Client: The target is an avidin family protein from Bradyrhizobium. Where does my antibody Fv sit on it?

Target: MTWVGKWQNQYGSIVEITSEADGRIEGTFRTALADSGFYGQTVPIVGLHQGNCIGFSSVGSSAAGDRVVSYAGLLRDGKMETAWFVVSDKALVAAGEGEPATLKPLNWWRAVTTSIDTFERVM

Starting design: VH: EVQLVQSGAEVKKPGSSVKVSCKASGGSVRVPLLSWVRQAPGQGLEWMGVIAPKTNKANYAQKFQGRVTITADESTSTAYMELSSLRSEDTAVYYCARERHHNRLLDSWGQGTLVTVSS VL: NFMLTQPHSVSESPGKTVTISCTRSSGSFRYQYLQWYQQRPGSAPTTVIYEDDERPSGVPDRFSGSIDSSSNSASLTISGLKTEDEADYYCQSYEVPNQAVVFGGGTKLTVL

This is the structural model for those sequences.
């Protein structure tokens, strides 16, 4: 079993992979980032794997709008090293003083942001 | 609303170490990331490193790699920055700041801790 | 890795408009947000612009930010200058591979 199990990133977020059958990835994701609009949620992930390569995505919806997060990763030295990007259609922006936050459509320049996560297997 | 309160000013000799603390307080305190930034007299802001308190994992600026250690104690809501092998050019005000993950904004800053390194 | 370059100082009279530039030395501002901080003597920095052009609650609308993707530069514009705007201003972005925050060198704004 190469992928099945719990994986924790540098922030404490958990990817739990429950199936790797037939070149597919199934599981869940839960963020440890307390300032995330998705904090406290467990969302499904789906993806594919080939050898030491893996790709998976999740979706979310919150007061901050809808998003898709996609990871591309490599198993090396017992770690899943990933690059990810998140695409968001809208962003939650602070209104003026005393006004509620609103949703603003994002142009393509800012609709996609990217970073890296390193996941380690949780025993 | 988070408040970051740092330990008091320190005077150190060259070759020694300093450990500055940063305590987060407020109602429901949430500090998913905490950065350390310094500012020498008359100079600009210089990022030193960041920690994720939940995992106690830190990343450091290359300039400080090997001399800085950043740690966190979640039970006391306190982070620490320790800088070793102090030199006179390490004289600076040292700030902690809450860092937002999605945009890397430093949206709440401690009051700063002056560290003076002199013989 | 990259540097953010700002003018060392700018000055302008009360009521006028000033623009402070922030130029990235390599790579693009694409995919990475840019922030602006104000710092008065003896105080910690405070945010005046985040995510390129958004103002935090309490920051006057005479502060605005923009990015010009074609010139790979960002600008902080302060209109209707007041003497209280006299401060140091820093732009900030970040590197993805090493997750490092990057500050510009800072600009001293003098209101004459």
């Amino acid at each position: 079993m190469t992928w099945v199990g719990k994986w924790q990133n540098q922030y404490g977020s958990i990817v739990e992979i429950t199936s790797e059958a037939d070149g597919r990835i199934e599981g869940t994701f839960r963020t440890a980032l307390a300032d995330s609009g998705f904090y406290g949620q467990t969302v499904p992930i789906v993806g594919l794997h080939q050898g030491n390569c893996i790709g998976f995505s999740s979706v979310g919806s919150s007061a901050a709008g809808d998003r898709v997060v996609s990871y591309a990763g490599l198993l090396r030295d017992g770690k899943m090293e990933t690059a990810w990007f998140v695409v968001s259609d809208k962003a939650l922006v602070a209104a003026g003083e005393g006004e509620p936050a609103t949703l603003k459509p994002l142009n393509w320049w800012r609709a996609v942001t990217t970073s890296i996560d390193t996941f380690e297997r949780v025993m | 609303e988070v408040q970051l309160v740092q330990s008091g000013a320190e005077v150190k000799k060259p070759g020694s170490s300093v450990k500055v603390s940063c305590k987060a307080s407020g109602g429901s305190v949430r500090v998913p990331l905490l950065s350390w930034v310094r500012q020498a007299p008359g100079q600009g802001l210089e990022w030193m490193g960041v920690i994720a308190p939940k995992t106690n994992k830190a990343n450091y600026a290359q300039k400080f790699q090997g001399r800085v250690t950043i740690t966190a104690d979640e039970s006391t809501s306190t982070a620490y920055m320790e800088l070793s092998s102090l030199r006179s050019e390490d004289t600076a005000v040292y700030y902690c700041a809450r860092e937002r993950h999605h945009n890397r904004l430093l949206d709440s800053w401690g009051q700063g801790t002056l560290v003076t390194v002199s013989s | 890795n990259f540097m953010l370059t700002q003018p060392h100082s700018v000055s302008e009279s009360p009521g006028k408009t000033v623009t402070i530039s922030c130029t990235r030395s390599s790579g693009s501002f694409r995919y990475q947000y840019l922030q602006w901080y104000q710092q008065r003597p003896g105080s910690a920095p405070t945010t005046v612009i985040y995510e390129d052009d958004e103002r935090p609650s309490g920051v006057p609308d005479r502060f605005s930010g923009s990015i010009d993707s074609s010139s790979n530069s960002a600008s902080l514009t302060i209109s209707g200058l007041k003497t209280e705007d006299e401060a140091d201003y820093y732009c900030q972005s970040y590197e993805v591979p090493n997750q490092a925050v990057v500050f510009g060198g800072g600009t001293k704004l003098t209101v004459l």

Consultant: On a patch of loops, strands and a short helix. Every structure and binding outcome here is computed, with nothing measured. Numbering is sequential along each chain, and binder residues are marked heavy or light.

The heavy chain covers target Q10, Y11, W84 and the loop from A32 to D35. The light chain meets target W109 and R110 in the helix and the strand from V112 to I116.

Client: How does H to Y at heavy position 101 affect the thermodynamic favourability of binding?

Consultant: It is predicted to go down. In CDR-H3, histidine rests against target Y11, L33 and W84. The tyrosine variant has no reliable modelled placement, so a poorer fit for the larger ring is only an inference.

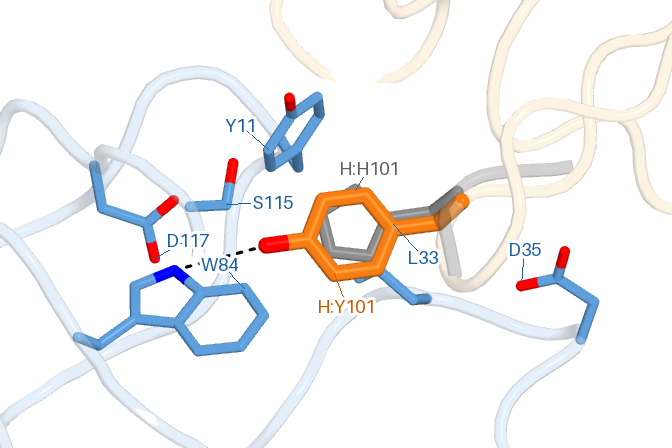
H to Y at heavy position 101, with the old side chain gray, the new one orange, and target residues including Y11, L33 and W84 blue. These views use one predicted model apiece and draw its polar contacts as dashes; the text goes by what most predictions agree on, which may be fewer bonds.

Client: Is T to W at heavy position 55 an improvement on the parent, the best design so far?

Consultant: No, a large predicted step backward. This CDR-H2 threonine hydrogen-bonds to the target's Q10 backbone and lies against Q10 and Y11. The variant cannot be placed confidently; tryptophan may be too bulky, and it lacks the hydroxyl.

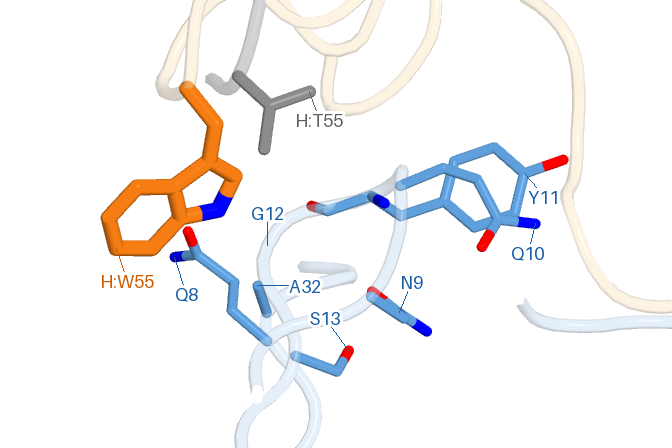
T to W at heavy position 55, near target Q10, Y11 and G12.

Client: Would it hurt binding to combine L to I at heavy position 34, T to P at heavy 55, D to F at light 52 and V to P at light 96?

Consultant: Yes, it's predicted to hurt. Heavy L34 has no steady contact, but heavy T55 bonds to target Q10, light D52 forms a salt bridge with target R110, and light V96 meets target T114 and S115. The new arrangement is uncertain, and no single swap can be blamed.

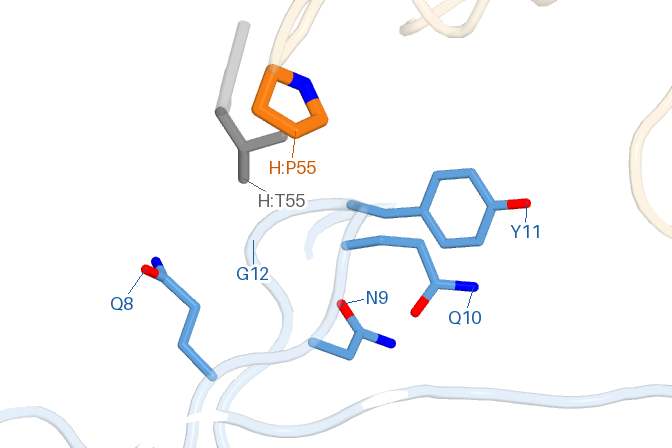
T to P at heavy position 55, near target Q10 and Y11.

Client: Does T to V at heavy position 55 leave affinity intact?

Consultant: No, predicted affinity drops. Valine sits against target Y11 and G12 but loses the contact and hydrogen bond with Q10. Since the side chains are similar in size, threonine's hydroxyl probably matters.

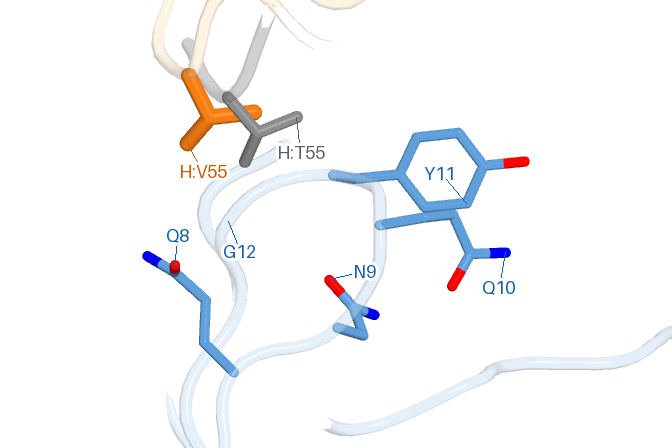
T to V at heavy position 55, near target Q10, Y11 and G12.

Client: What happens to affinity with K to Y at heavy position 54, F to M at light 29, E to W at light 54 and Q to Y at light 99?

Consultant: It falls sharply in the prediction. In the parent, heavy K54 touches target A32, light F29's backbone bonds to target R110, light E54 pairs with target K104, and light Q99 bonds to target Y11 and I116. Trading polar groups for large rings may be costly, but no dependable structure shows why.

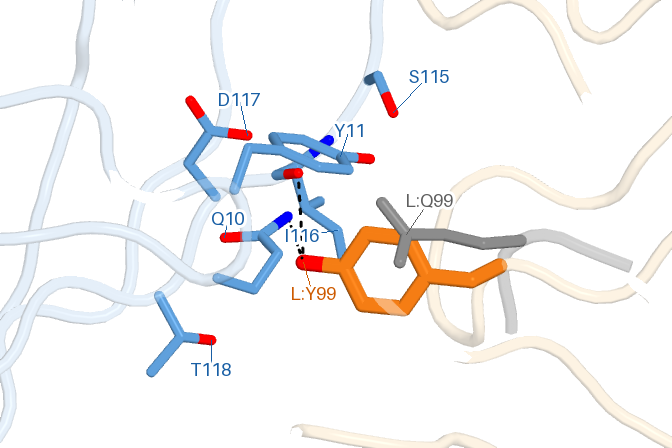
Q to Y at light position 99, near target Y11, S115 and I116.

Client: How does V to I at light position 96 affect the favourability of binding?

Consultant: It is essentially unaffected in the model, so the parent stays. Both CDR-L3 side chains lie against target T114 and S115. Light Q99 gains a hydrogen bond to target S115 without evident benefit.

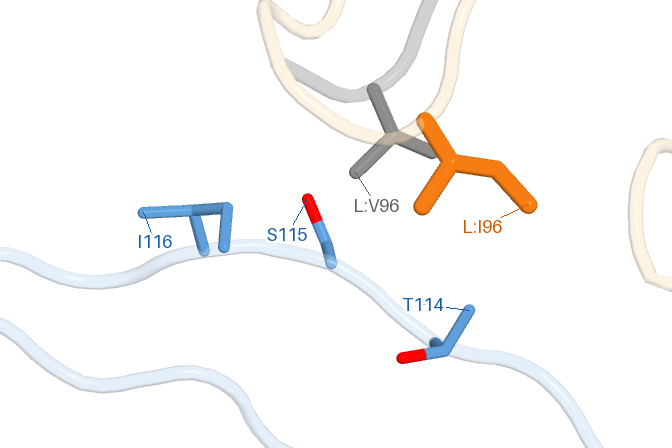
V to I at light position 96, beside target T114, S115 and I116.

Client: Is P to F at heavy position 53 an improvement?

Consultant: Yes, a predicted improvement, and it becomes the parent. Neither residue steadily contacts the target, and heavy T55 stops packing against target Q10, so contacts don't explain the gain. Replacing proline might let CDR-H2 settle differently.

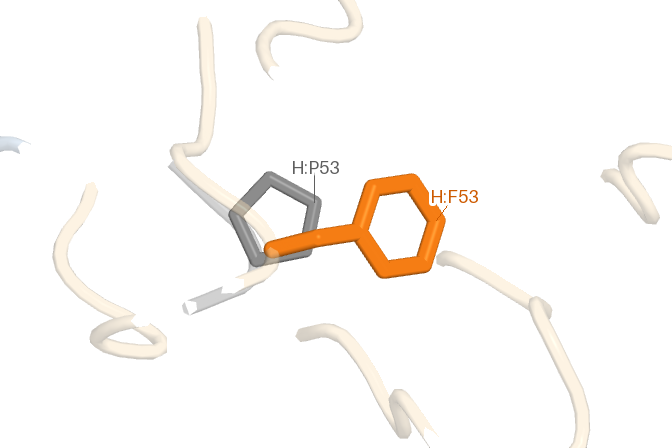
P to F at heavy position 53, with no target residue close enough to draw.

Client: Would S to T at heavy position 28 hurt binding?

Consultant: No real effect is expected, and the swap isn't kept. Neither residue at this CDR-H1 position has a lasting target contact.

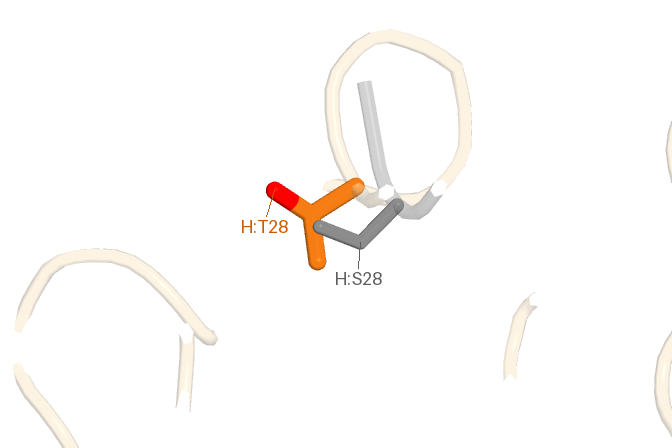
S to T at heavy position 28, with no target residue close enough to draw.

Client: Does H to I at heavy position 101 preserve affinity?

Consultant: No, computed affinity drops. Isoleucine keeps target Y11 and L33 but misses W84, although heavy T55 regains its packing against target Q10. A hydrophobic side chain alone seems an inadequate substitute for histidine's polar ring.

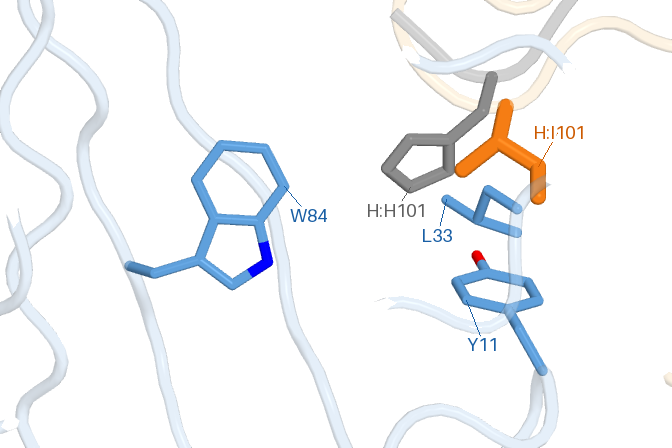
H to I at heavy position 101, near target Y11, L33 and W84.

Client: What does V to I at light position 96 do on this parent?

Consultant: Nothing meaningful; predicted affinity holds steady, and valine stays. Isoleucine keeps target T114 but loses S115. Its neighbours may compensate: light Q99 shifts its packing from target I116 to S115, adding a hydrogen bond, while light P97 picks up target I116.

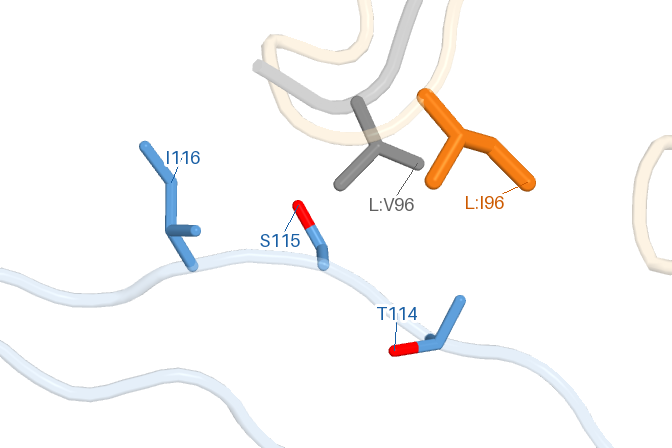
V to I at light position 96, near target T114, S115 and I116.

Client: How does binding respond to four heavy swaps: V to S at position 29, R to K at 30, H to R at 102 and L to E at 105?

Consultant: Its predicted favourability goes up, and all four carry forward. Heavy 29 grazes target A34 before and after, and heavy R102 newly brushes target A91. Heavy 30 and 105 have no steady contact in either parent or variant. Such faint contacts neither explain the gain nor single out a swap.

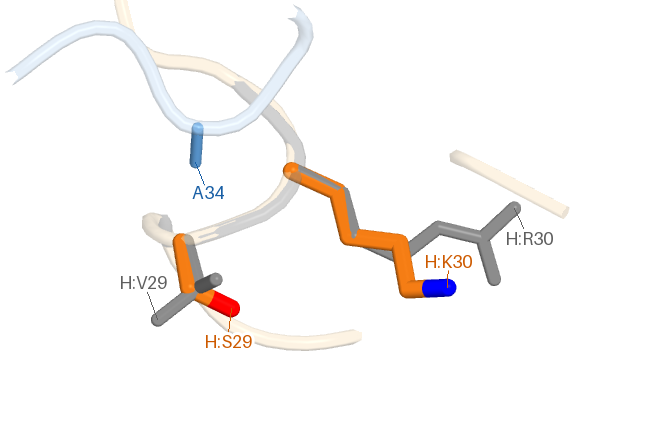
V to S at heavy position 29 and R to K at heavy 30, near target A34.

Client: Is it an improvement to combine A to L at heavy position 52, K to T at heavy 54, K to R at heavy 57 and D to Y at light 52?

Consultant: No, a large step backward in predicted binding. Heavy L52 still meets target Y11, but heavy T54 only skims target A32. Heavy 57 loses its salt bridge to target E120, and light 52 trades its bridge to target R110 for packing against W109.

Elsewhere, heavy T55 loses its hold on target Q10 and Y11, heavy H101 leaves target W84, and heavy R102 nears the like-charged target R110. New hydrogen bonds from light Y31 and Y33 apparently cannot offset all this, though the swaps' separate effects are unknown.

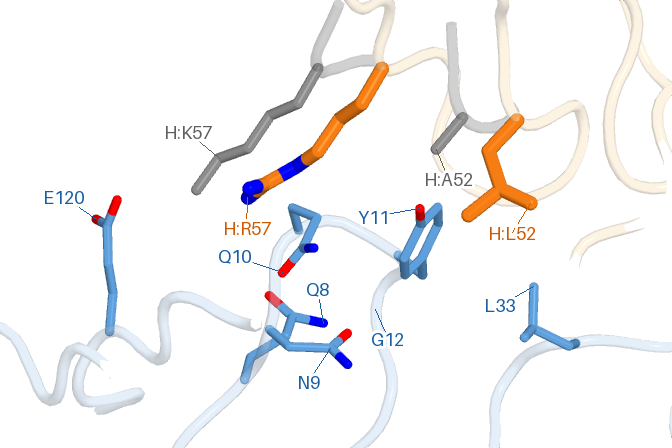
K to R at heavy position 57 and A to L at heavy 52, near target Q10, Y11 and E120.

Client: Would T in place of H at heavy position 101 hurt binding?

Consultant: Yes, it's predicted to hurt. Threonine retains target L33 but loses Y11 and W84, and light Q99 loses the parent's hydrogen bond to target Q10. Threonine is probably too short to fill histidine's place.

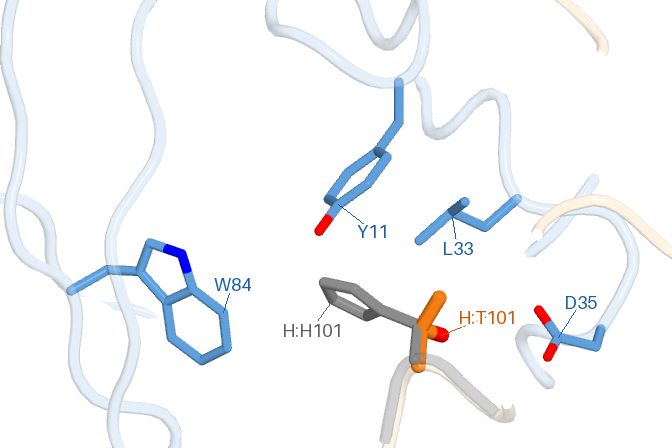
H to T at heavy position 101, near target Y11, L33 and W84.

Client: Does H to I at heavy position 101 leave this parent's affinity intact?

Consultant: No, modelled affinity drops again. Isoleucine holds target Y11 and L33 without W84, and light Q99's bond to target Q10 goes too. The preference for histidine survives the nearby CDR-H3 swaps.

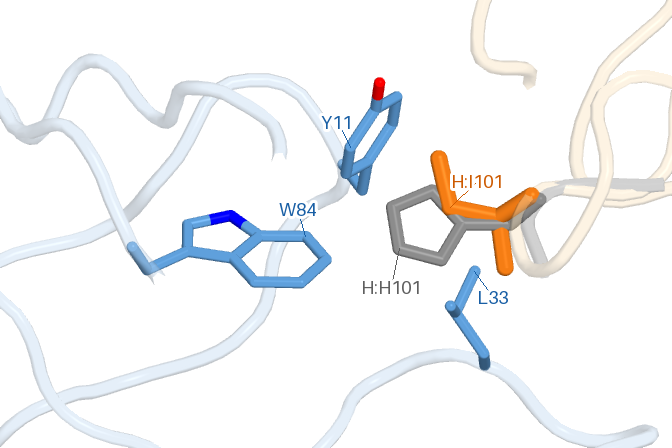
H to I at heavy position 101, beside target Y11, L33 and W84.

Client: What does P to R at light position 97 do to affinity?

Consultant: It raises predicted affinity greatly, making this the parent. Both residues only graze target I116. Light Q32 gains a hydrogen bond to the target's T114 backbone, while light Q99 loses one to target Y11. The benefit may come indirectly from loop rearrangement, since arginine's own contact doesn't explain it.

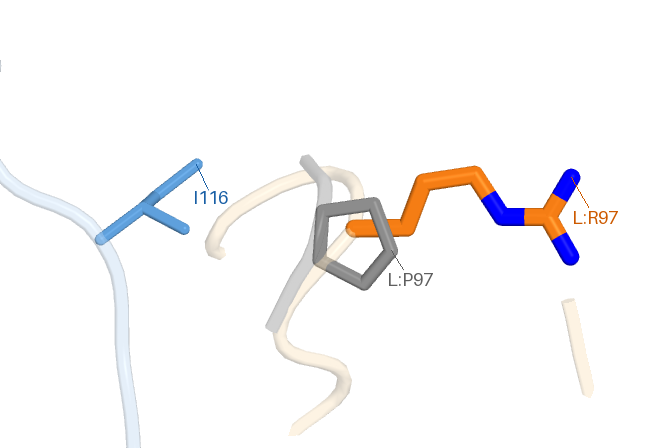
P to R at light position 97, near target I116.

Client: How is favourability affected by P to D at heavy position 32, F to P at heavy 53, Y to W at light 94 and R to P at light 97?

Consultant: It is predicted to be about unchanged, so the parent stays. Heavy P32 lies against target L33 and D35; aspartate meets L33 and A34 and bonds to the A34 and D35 backbone. Light W94 sits more firmly against target S115, and heavy K54 gains a backbone bond at target A32.

Light Q99 switches its bond from target Q10 to S115, and neither restored proline makes steady contact. The new bonds may offset undoing two helpful swaps, but nothing isolates that.

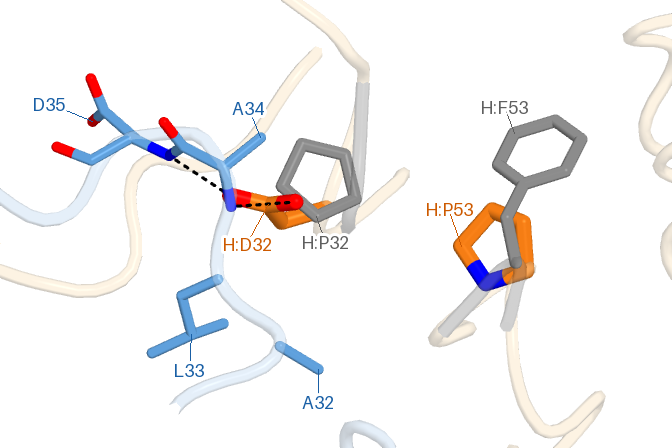
P to D at heavy position 32 and F to P at heavy 53, with target A32 through D35.

Client: Is H to Y at heavy position 101 an improvement on this parent?

Consultant: No, a predicted step backward. Tyrosine touches target Y11, L33 and W84 just as histidine does, so contacts don't explain the loss. Reaching W84 is evidently not enough; histidine's particular size and polarity may matter.

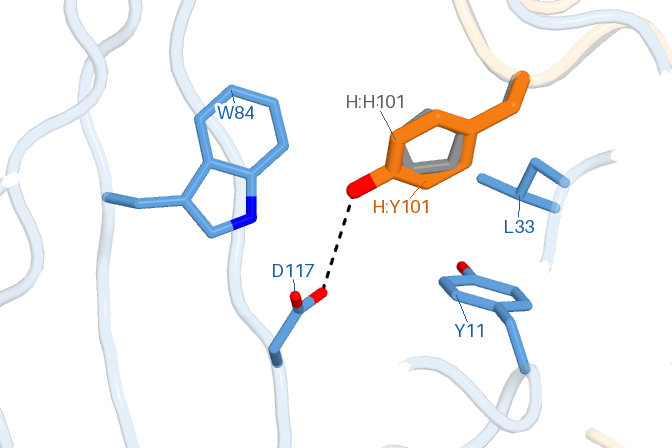
H to Y at heavy position 101, near target Y11, L33, W84 and D117.

Client: Which design comes out best?

Consultant: The variant that introduces P to R at light position 97, predicted to bind far better than the start. It also carries heavy V to S at 29, R to K at 30, P to F at 53, H to R at 102 and L to E at 105.

Final design: VH: EVQLVQSGAEVKKPGSSVKVSCKASGGSSKVPLLSWVRQAPGQGLEWMGVIAFKTNKANYAQKFQGRVTITADESTSTAYMELSSLRSEDTAVYYCARERHRNRELDSWGQGTLVTVSS VL: NFMLTQPHSVSESPGKTVTISCTRSSGSFRYQYLQWYQQRPGSAPTTVIYEDDERPSGVPDRFSGSIDSSSNSASLTISGLKTEDEADYYCQSYEVRNQAVVFGGGTKLTVL

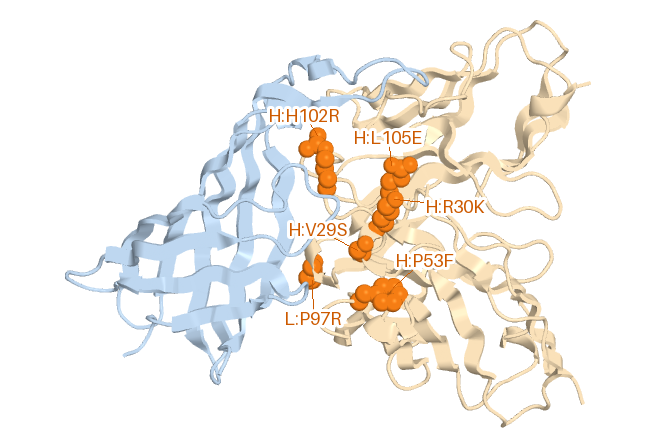
The final complex, with the target pale blue, the binder pale orange and side chains that differ from the start as orange spheres.

Client: What does this target want from a binder?

Consultant: The predictions favor histidine at heavy 101 against target Y11, L33 and W84, and a small hydroxyl-bearing side chain at heavy 55 for the target's Q10 backbone. Light F29 through Y33 supply aromatic packing and backbone hydrogen bonds from target W109 to T114, and light 96 accepts valine or isoleucine.

Complementary charges surround these contacts, though none is tested alone: heavy R100 with target D35, heavy K57 with target E120, light D52 with target R110, and light D53 and E54 with target K104.

The predicted gains come from positions with little direct contact, notably phenylalanine at heavy 53 and arginine at light 97 in place of prolines. The predictions argue against replacing heavy H101 or T55, and against combinations that trade salt bridges for bulky aromatics.